Designing a nanobody against a PTS sugar transporter IIA subunit

The target was subunit IIA of a PTS sugar transporter from Enterococcaceae, with this sequence: MRYILIATHSTFASGINESLKLLIGERPEISVIDAYVDESDFTLKMDEFFSEFNSDDEYVVFTDLFGGSVNQKIFSYKNRYEFHLITGFNLPVILEIILYGNQLSISVVEDIIEKCRKELSLVNIESDDTDEENFI

The starting binder was a nanobody, numbered here sequentially along its chain: EVQLVESGGGLVKPGGSLRLSCAASGFTFSTYHMFWFRQAPGKEREFVSAISKGGLTQYADSVKGRFTISRDNAKNSLYLQMNSLRAEDTAVYYCVTDVYYGDSSNVYWGQGTLVTVSS

Predicted starting complex, target first:
């Protein structure tokens, strides 16, 4: 089973999940953390996400900003739990990870990230070379 | 074998400066994000600074404007320039990264280097 956590400053995580519901339907394996929307300690929600951790399952965590306070806190969980931690995401990388039909090896995750990084691009009317390859 | 070896710690007076170094080996340094953490006596380890594989930097609020993280991929080295040091900066400083092998990863911590800020 693959469990997904999206954790962000403010309601970005919830907003992304609303977009995901529209695109691929409601997914009970997706959890969200909207950090700093109130005085609560969001690490309690991190603890809940890992509360039934099973090494036979896959866990993927997305954070908004490299080295931001959300990313920092989640990185500390890497000492206790095995999961993929992806930061600076775009919508394509989240979709690809959710819909990927096989096990997520580290090399597969790196390949998905590489492909989806190209989705963040200035859209061109014409290109001589590589941009035509990216219009799929 | 992954190794992270910190150096450059020492005793310094308040307002002084130190430059920490971390020599990395056993992995392709240029493709990994790198972190500095510190642990003061009787306290939990805390984030100090990070530098991405692409060179983006982040700092804890307590050190912004005083500390500068950098990396030299040709020398497999991570640096922390610490200026305007304060007593609360007294800690063991650790070089940290998460290295991937096959389908798993491990978080590696160096042995640490002690920084003491004292008059």
């Amino acid at each position: 089973m693959r469990y997904i956590l999206i954790a962000t400053h403010s309601t970005f995580a919830s907003g992304i999940n609303e977009s995901l519901k529209l695109l691929i339907g409601e997914r009970p394996e997706i959890s969200v953390i909207d950090a700093y929307v109130d005085e609560s300690d969001f690490t309690l929600k991190m603890d809940e996400f890992f509360s039934e951790f099973n090494s036979d399952d896959e866990y993927v965590v997305f954070t908004d900003l490299f080295g931001g306070s959300v990313n920092q806190k989640i990185f500390s969980y890497k000492n206790r739990y095995e999961f993929h931690l992806i930061t600076g995401f775009n919508l394509p990388v989240i979709l690809e990870i959710i819909l990927y039909g096989n096990q997520l090896s580290i090399s597969v995750v790196e390949d998905i990230i590489e492909k989806c990084r190209k989705e963040l691009s200035l859209v061109n009317i014409e290109s001589d070379d590589t941009d035509e390859e990216n219009f799929i | 074998e992954v190794q992270l070896v910190e150096s450059g710690g020492g005793l310094v007076k308040p307002g002084g400066s130190l430059r920490l170094s971390c020599a990395a080996s056993g992995f392709t340094f240029s493709t990994y994000h790198m972190f500095w953490f510190r642990q003061a006596p009787g306290k939990e380890r805390e984030f100090v600074s990070a530098i991405s594989k692409g060179g983006l930097t982040q700092y804890a609020d307590s050190v912004k404007g005083r500390f500068t993280i950098s990396r030299d991929n040709a020398k497999n080295s991570l640096y922390l320039q610490m200026n305007s040091l304060r007593a609360e900066d007294t800690a063991v400083y650790y070089c940290v990264t998460d290295v991937y092998y096959g389908d798993s990863s491990n978080v590696y911590w160096g042995q640490g280097t002690l920084v003491t800020v004292s008059s």

The site on the target included a loop carrying F66 and G67, a helical stretch with Q72, F75 and K78, and a patch around I106. The binder's CDR1 and CDR2 surrounded target F66, while CDR3 reached from target F75 to I106. All structures and effects on binding were computed by a predictive model rather than measured. Each trial modified the best design so far, called the reference.

Trial 1 made Q58Y/D98E. Binder Q58 had touched target F66 and G67, hydrogen bonding to the F66 backbone, while binder D98 met target F75 and formed a salt bridge with K78. With both substitutions in place, the binder was predicted to underperform the reference. It could not be placed reliably on the target, leaving the cause open.

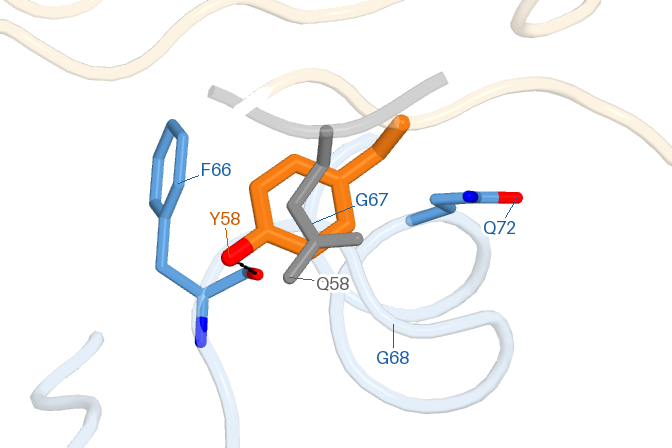
Binder Q58Y is shown with the old side chain gray, the new one orange, and target F66, G67, G68 and Q72 blue. These views use one predicted model apiece and draw its polar contacts as dashes; some don't hold up in repeat predictions, and the text doesn't count them.

Trial 2, S52F/Q58T, changed two binder residues that lay against target F66. This pair disfavored predicted binding. No dependable pose emerged, though phenylalanine may have been too bulky for the serine's place.

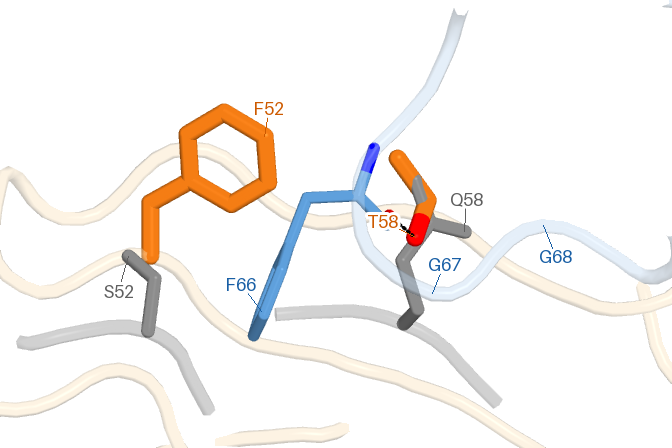
Binder S52F/Q58T is shown with target F66, G67 and G68.

Trial 3 made F35Y/S105Y. Binder F35 had contacted target F66 and F75, while binder S105 only grazed target K78 and I106. When these substitutions entered the reference, predicted binding improved, and both were kept. Binder Y35 held on to target F75 alone. Binder Y105 spread across target E82, F83, H84 and I106, with a hydrogen bond to H84 and a backbone hydrogen bond to E82. Its ring plausibly covered surface that serine could not reach, although the two substitutions were not separated.

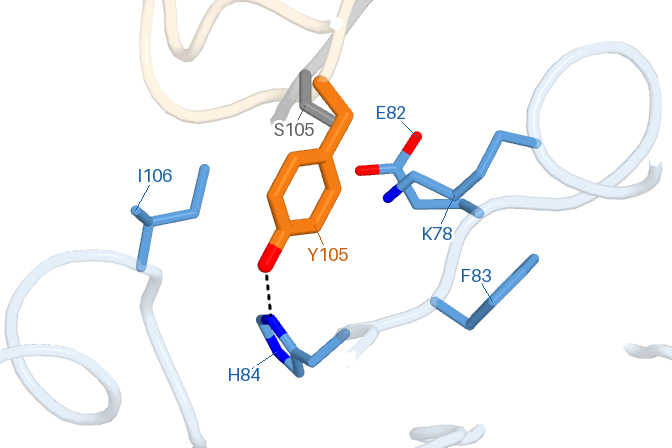
Binder S105Y is shown with target K78, E82, F83, H84 and I106.

Trial 4, D103G/Y105E, replaced that tyrosine along with binder D103, which brushed target I106. So modified, the binder was predicted to fall far short of the reference. The pose became uncertain. Glutamate may have been repelled by target E82, and glycine may have loosened CDR3.

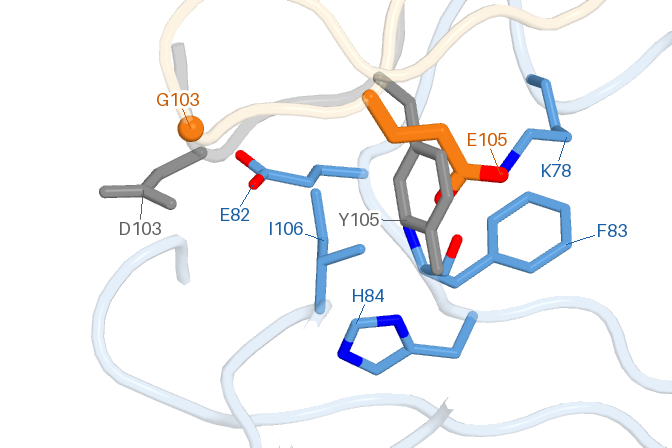
Binder D103G/Y105E is shown with target K78, E82, F83, H84 and I106.

Trial 5 made L56V/D98E. Binder L56 had skimmed target F66, and binder D98 paired with target K78 beside F75. These substitutions favored predicted binding and were carried forward. Binder V56 remained peripheral, while E98 kept the salt bridge and now also packed against target K78, perhaps through its longer reach. Binder D103 gained contact with target S105 and a hydrogen bond to the I106 backbone, though binder V96 and Y105 eased off target F75 and F83, respectively. In hindsight, Q58Y looked the likelier problem in trial 1.

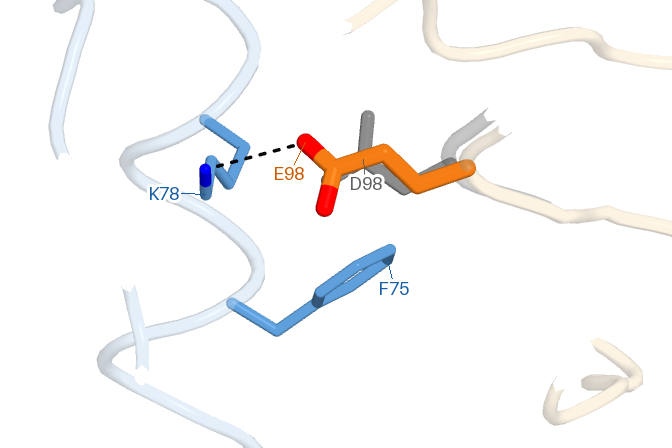
Binder D98E is shown with target F75 and K78.

Trial 6, H33W/V96M, enlarged binder H33, which rested on target F66, and binder V96, at the edge of target F75. When the pair was introduced, predicted binding declined sharply. No reliable complex resulted, possibly because the larger side chains crowded the target's rings.

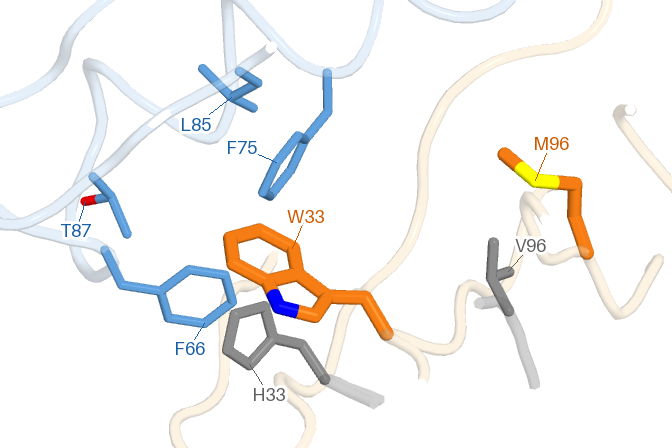
Binder H33W/V96M is shown with target F66, F75, L85 and T87.

Trial 7 made Q58D/Y105H. Binder Q58 had bonded to the target's F66 backbone, and binder Y105 covered target E82, H84 and I106. With these substitutions, the binder was expected to trail the reference badly. Without a trustworthy pose, the smaller ring and the added charge both remained suspects.

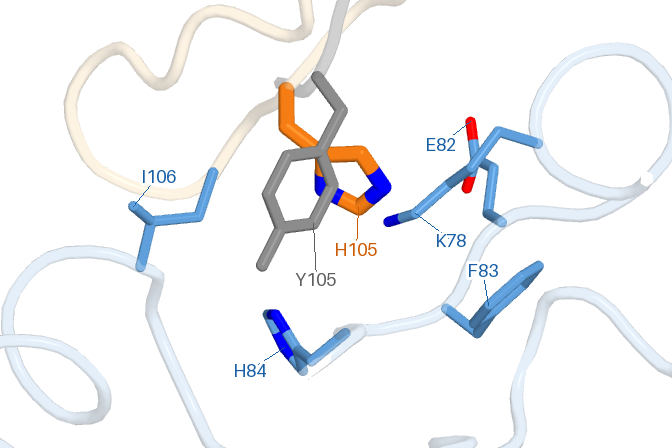
Binder Y105H is shown with target K78, E82, F83, H84 and I106.

Trial 8 made Y100F/G102A, where binder Y100 leaned on target I106 and binder G102 just reached it. The pair had a roughly neutral influence on predicted binding and was not kept. Binder F100 preserved the contact, A102 had no steady partner, and Y105 regained target F83. The hydroxyl at position 100 seemed dispensable in this design.

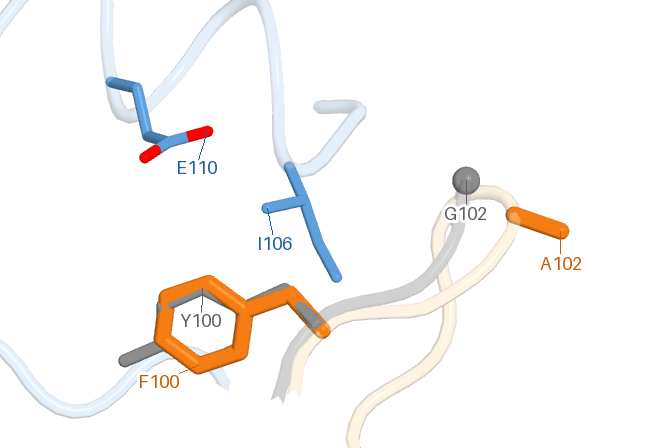
Binder Y100F/G102A is shown with target I106 and E110.

Trial 9, Q58Y/Y100W, enlarged the binder residues lying against target G67 and I106, respectively. When both went into the reference, predicted binding dropped steeply. The binder had no dependable placement. Tyrosine at 58 had again accompanied a loss, suggesting a poor fit against the target loop, though tryptophan could also have contributed.

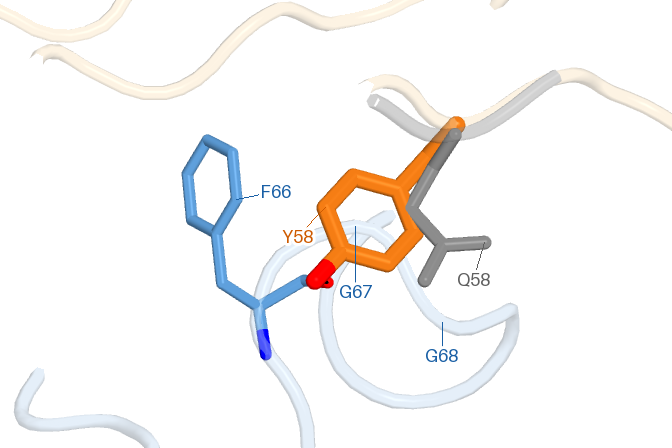
Binder Q58Y is shown with target F66, G67 and G68.

Trial 10 made S52I/Q58H. Binder S52 had rested on target F66, whose backbone bonded to binder Q58. Carrying this pair, the binder was predicted to bind less well than the reference. Yet binder I52 still met target F66, and binder H58 kept the hydrogen bond while touching target F66 and G67. Binder A50 lost target F66 and binder Y105 regained target F83, so the contacts offered no clear explanation.

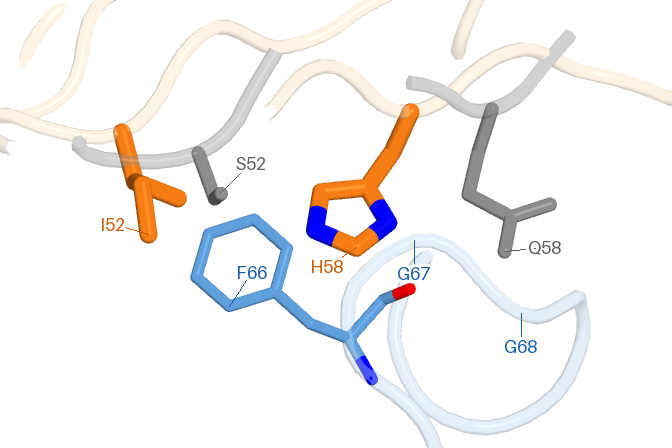
Binder S52I/Q58H is shown with target F66, G67 and G68.

Trial 11, H33A/A50L, altered two other binder residues flanking target F66. The combination strongly disfavored predicted binding. Binder A33 scarcely reached that ring, while binder L50 contacted target F66 and G67. Extra bulk at 50 apparently could not replace the histidine, or was itself unwelcome.

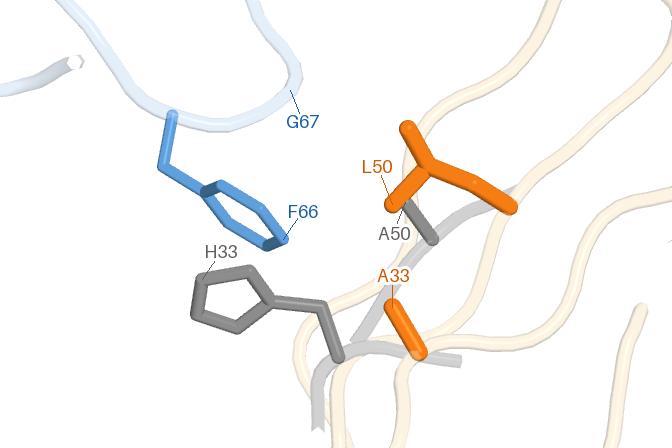
Binder H33A/A50L is shown with target F66 and G67.

Trial 12 made Q58G/S104T. Binder Q58 had touched target G67 and bonded to the F66 backbone, while binder S104 grazed target E82 and I106. When these substitutions were introduced, predicted binding improved greatly, and this design became the reference.

Binder G58 gave up the hydrogen bond and T104 remained marginal, so the new contacts lay elsewhere. Binder V56 settled on target F66, binder Y59 made a backbone hydrogen bond to target Q72, and the binder's framework W109 hydrogen bonded to target N79. Removing the side chain at 58 may have let the surfaces sit closer, which would fit the losses with tyrosine, threonine, aspartate and histidine there. A contribution from T104 could not be excluded.

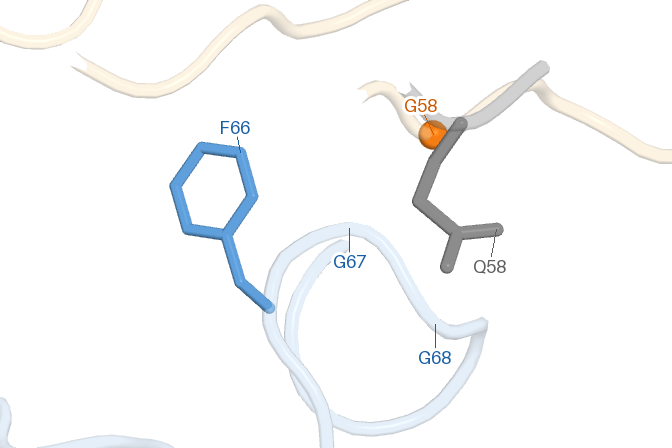
Binder Q58G is shown with target F66, G67 and G68.

Trial 13 made S52G/G102Y, with binder S52 starting against target F66 and binder G102 on the fringe of target I106. With these in place, the binder was predicted to lag behind the reference. Binder G52 hardly met target F66, and binder Y102 found no lasting contact. Packing seemed to have been surrendered for nothing in return.

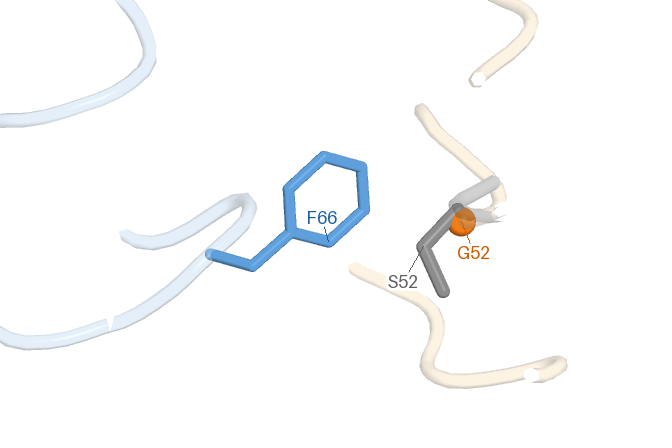
Binder S52G is shown with target F66.

Trial 14 made S52P/D103T. Binder S52 had contacted target F66, while binder D103 touched target S105 and bonded to the I106 backbone. These substitutions weighed heavily against predicted binding. Binder P52 stayed on target F66, but binder V56 lost its packing there, and T103 lost the hydrogen bond. Proline may have distorted CDR2, and threonine may have stood in poorly for aspartate's carboxylate.

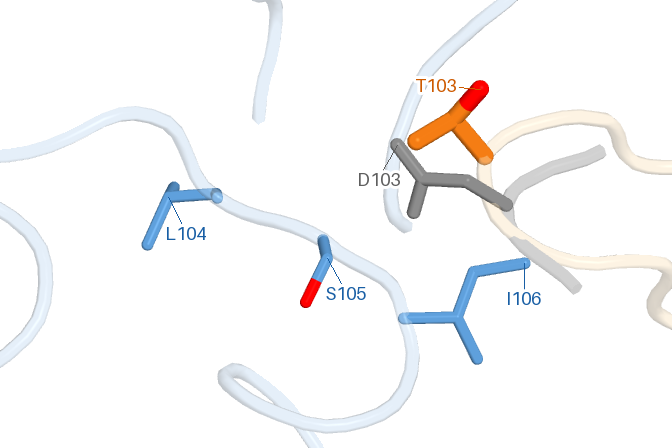
Binder D103T is shown with target L104, S105 and I106.

Trial 15, Y35F/Y105S, restored two starting residues. Binder Y35 had lain on target F75, and binder Y105 on target E82, H84 and I106. Once the pair was introduced, predicted binding fell sharply. Binder F35 kept its contact, but binder S105 merely brushed target I106. Binder E98 lost target F75, and binder Y100 lost the packing and hydrogen bond it had by then acquired with target E110. New hydrogen bonds from binder D103 to target S105 and S107 evidently did not compensate, and the missing ring at 105 was the likeliest cause.

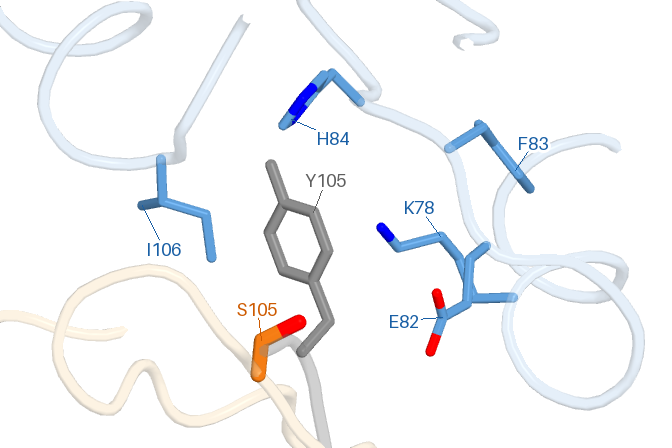
Binder Y105S is shown with target K78, E82, F83, H84 and I106.

Trial 16 made I51L/S52R beside target F66, which binder I51 touched lightly and S52 more fully. The pair was strongly unfavorable to predicted binding. Binder L51 and R52 made much the same contacts as before, leaving the loss unexplained.

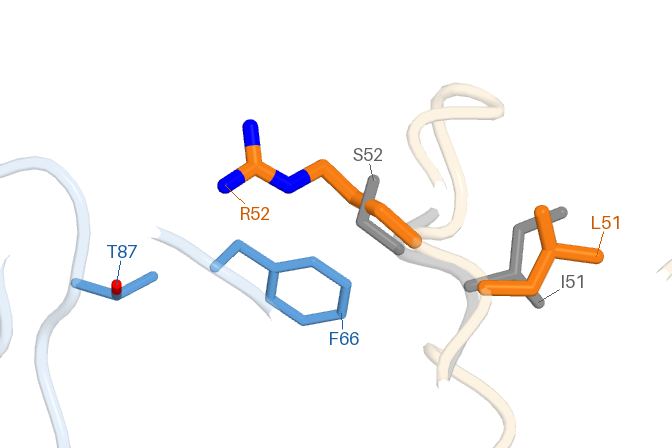
Binder I51L/S52R is shown with target F66 and T87.

The best design came from trial 12 and carried F35Y/L56V/Q58G/D98E/S104T/S105Y. It had a confidently modelled interface and was predicted to bind far better than the start. Its sequence was: EVQLVESGGGLVKPGGSLRLSCAASGFTFSTYHMYWFRQAPGKEREFVSAISKGGVTGYADSVKGRFTISRDNAKNSLYLQMNSLRAEDTAVYYCVTEVYYGDTYNVYWGQGTLVTVSS

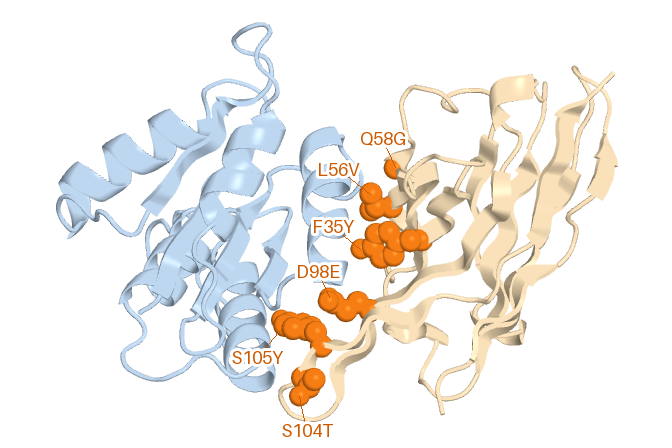
The whole final complex is shown with the target pale blue, the binder pale orange, and side chains that differ from the start as orange spheres.

Overall, the predictions favored a binder that fitted closely around the target's F66 and F75. Target F66 was met by binder H33 and the compact A50, S52 and V56, with glycine nearby at 58. Target F75 was met by the binder's aromatic Y35 and F37 and by E98, whose long acidic side chain also paired with target K78. Binder F47 and Y59 at target Q72, V107 at target K78, and W109 at target N79 extended the interface along the helix.

Further along CDR3, the predictions favored tyrosine at binder 105 to cover target E82, H84 and I106, and aspartate at binder 103 to accept a hydrogen bond from the target's I106 backbone. Binder 100 suited tyrosine, or phenylalanine in an earlier design, against target I106.

The predictions argued against replacing binder S52, H33, D103 or Y105, enlarging A50, V96 or Y100, or putting a ring or an acid at 58. Because every substitution was tried with a partner, these cautions were firmest where losses recurred, at binder positions 52, 58 and 105.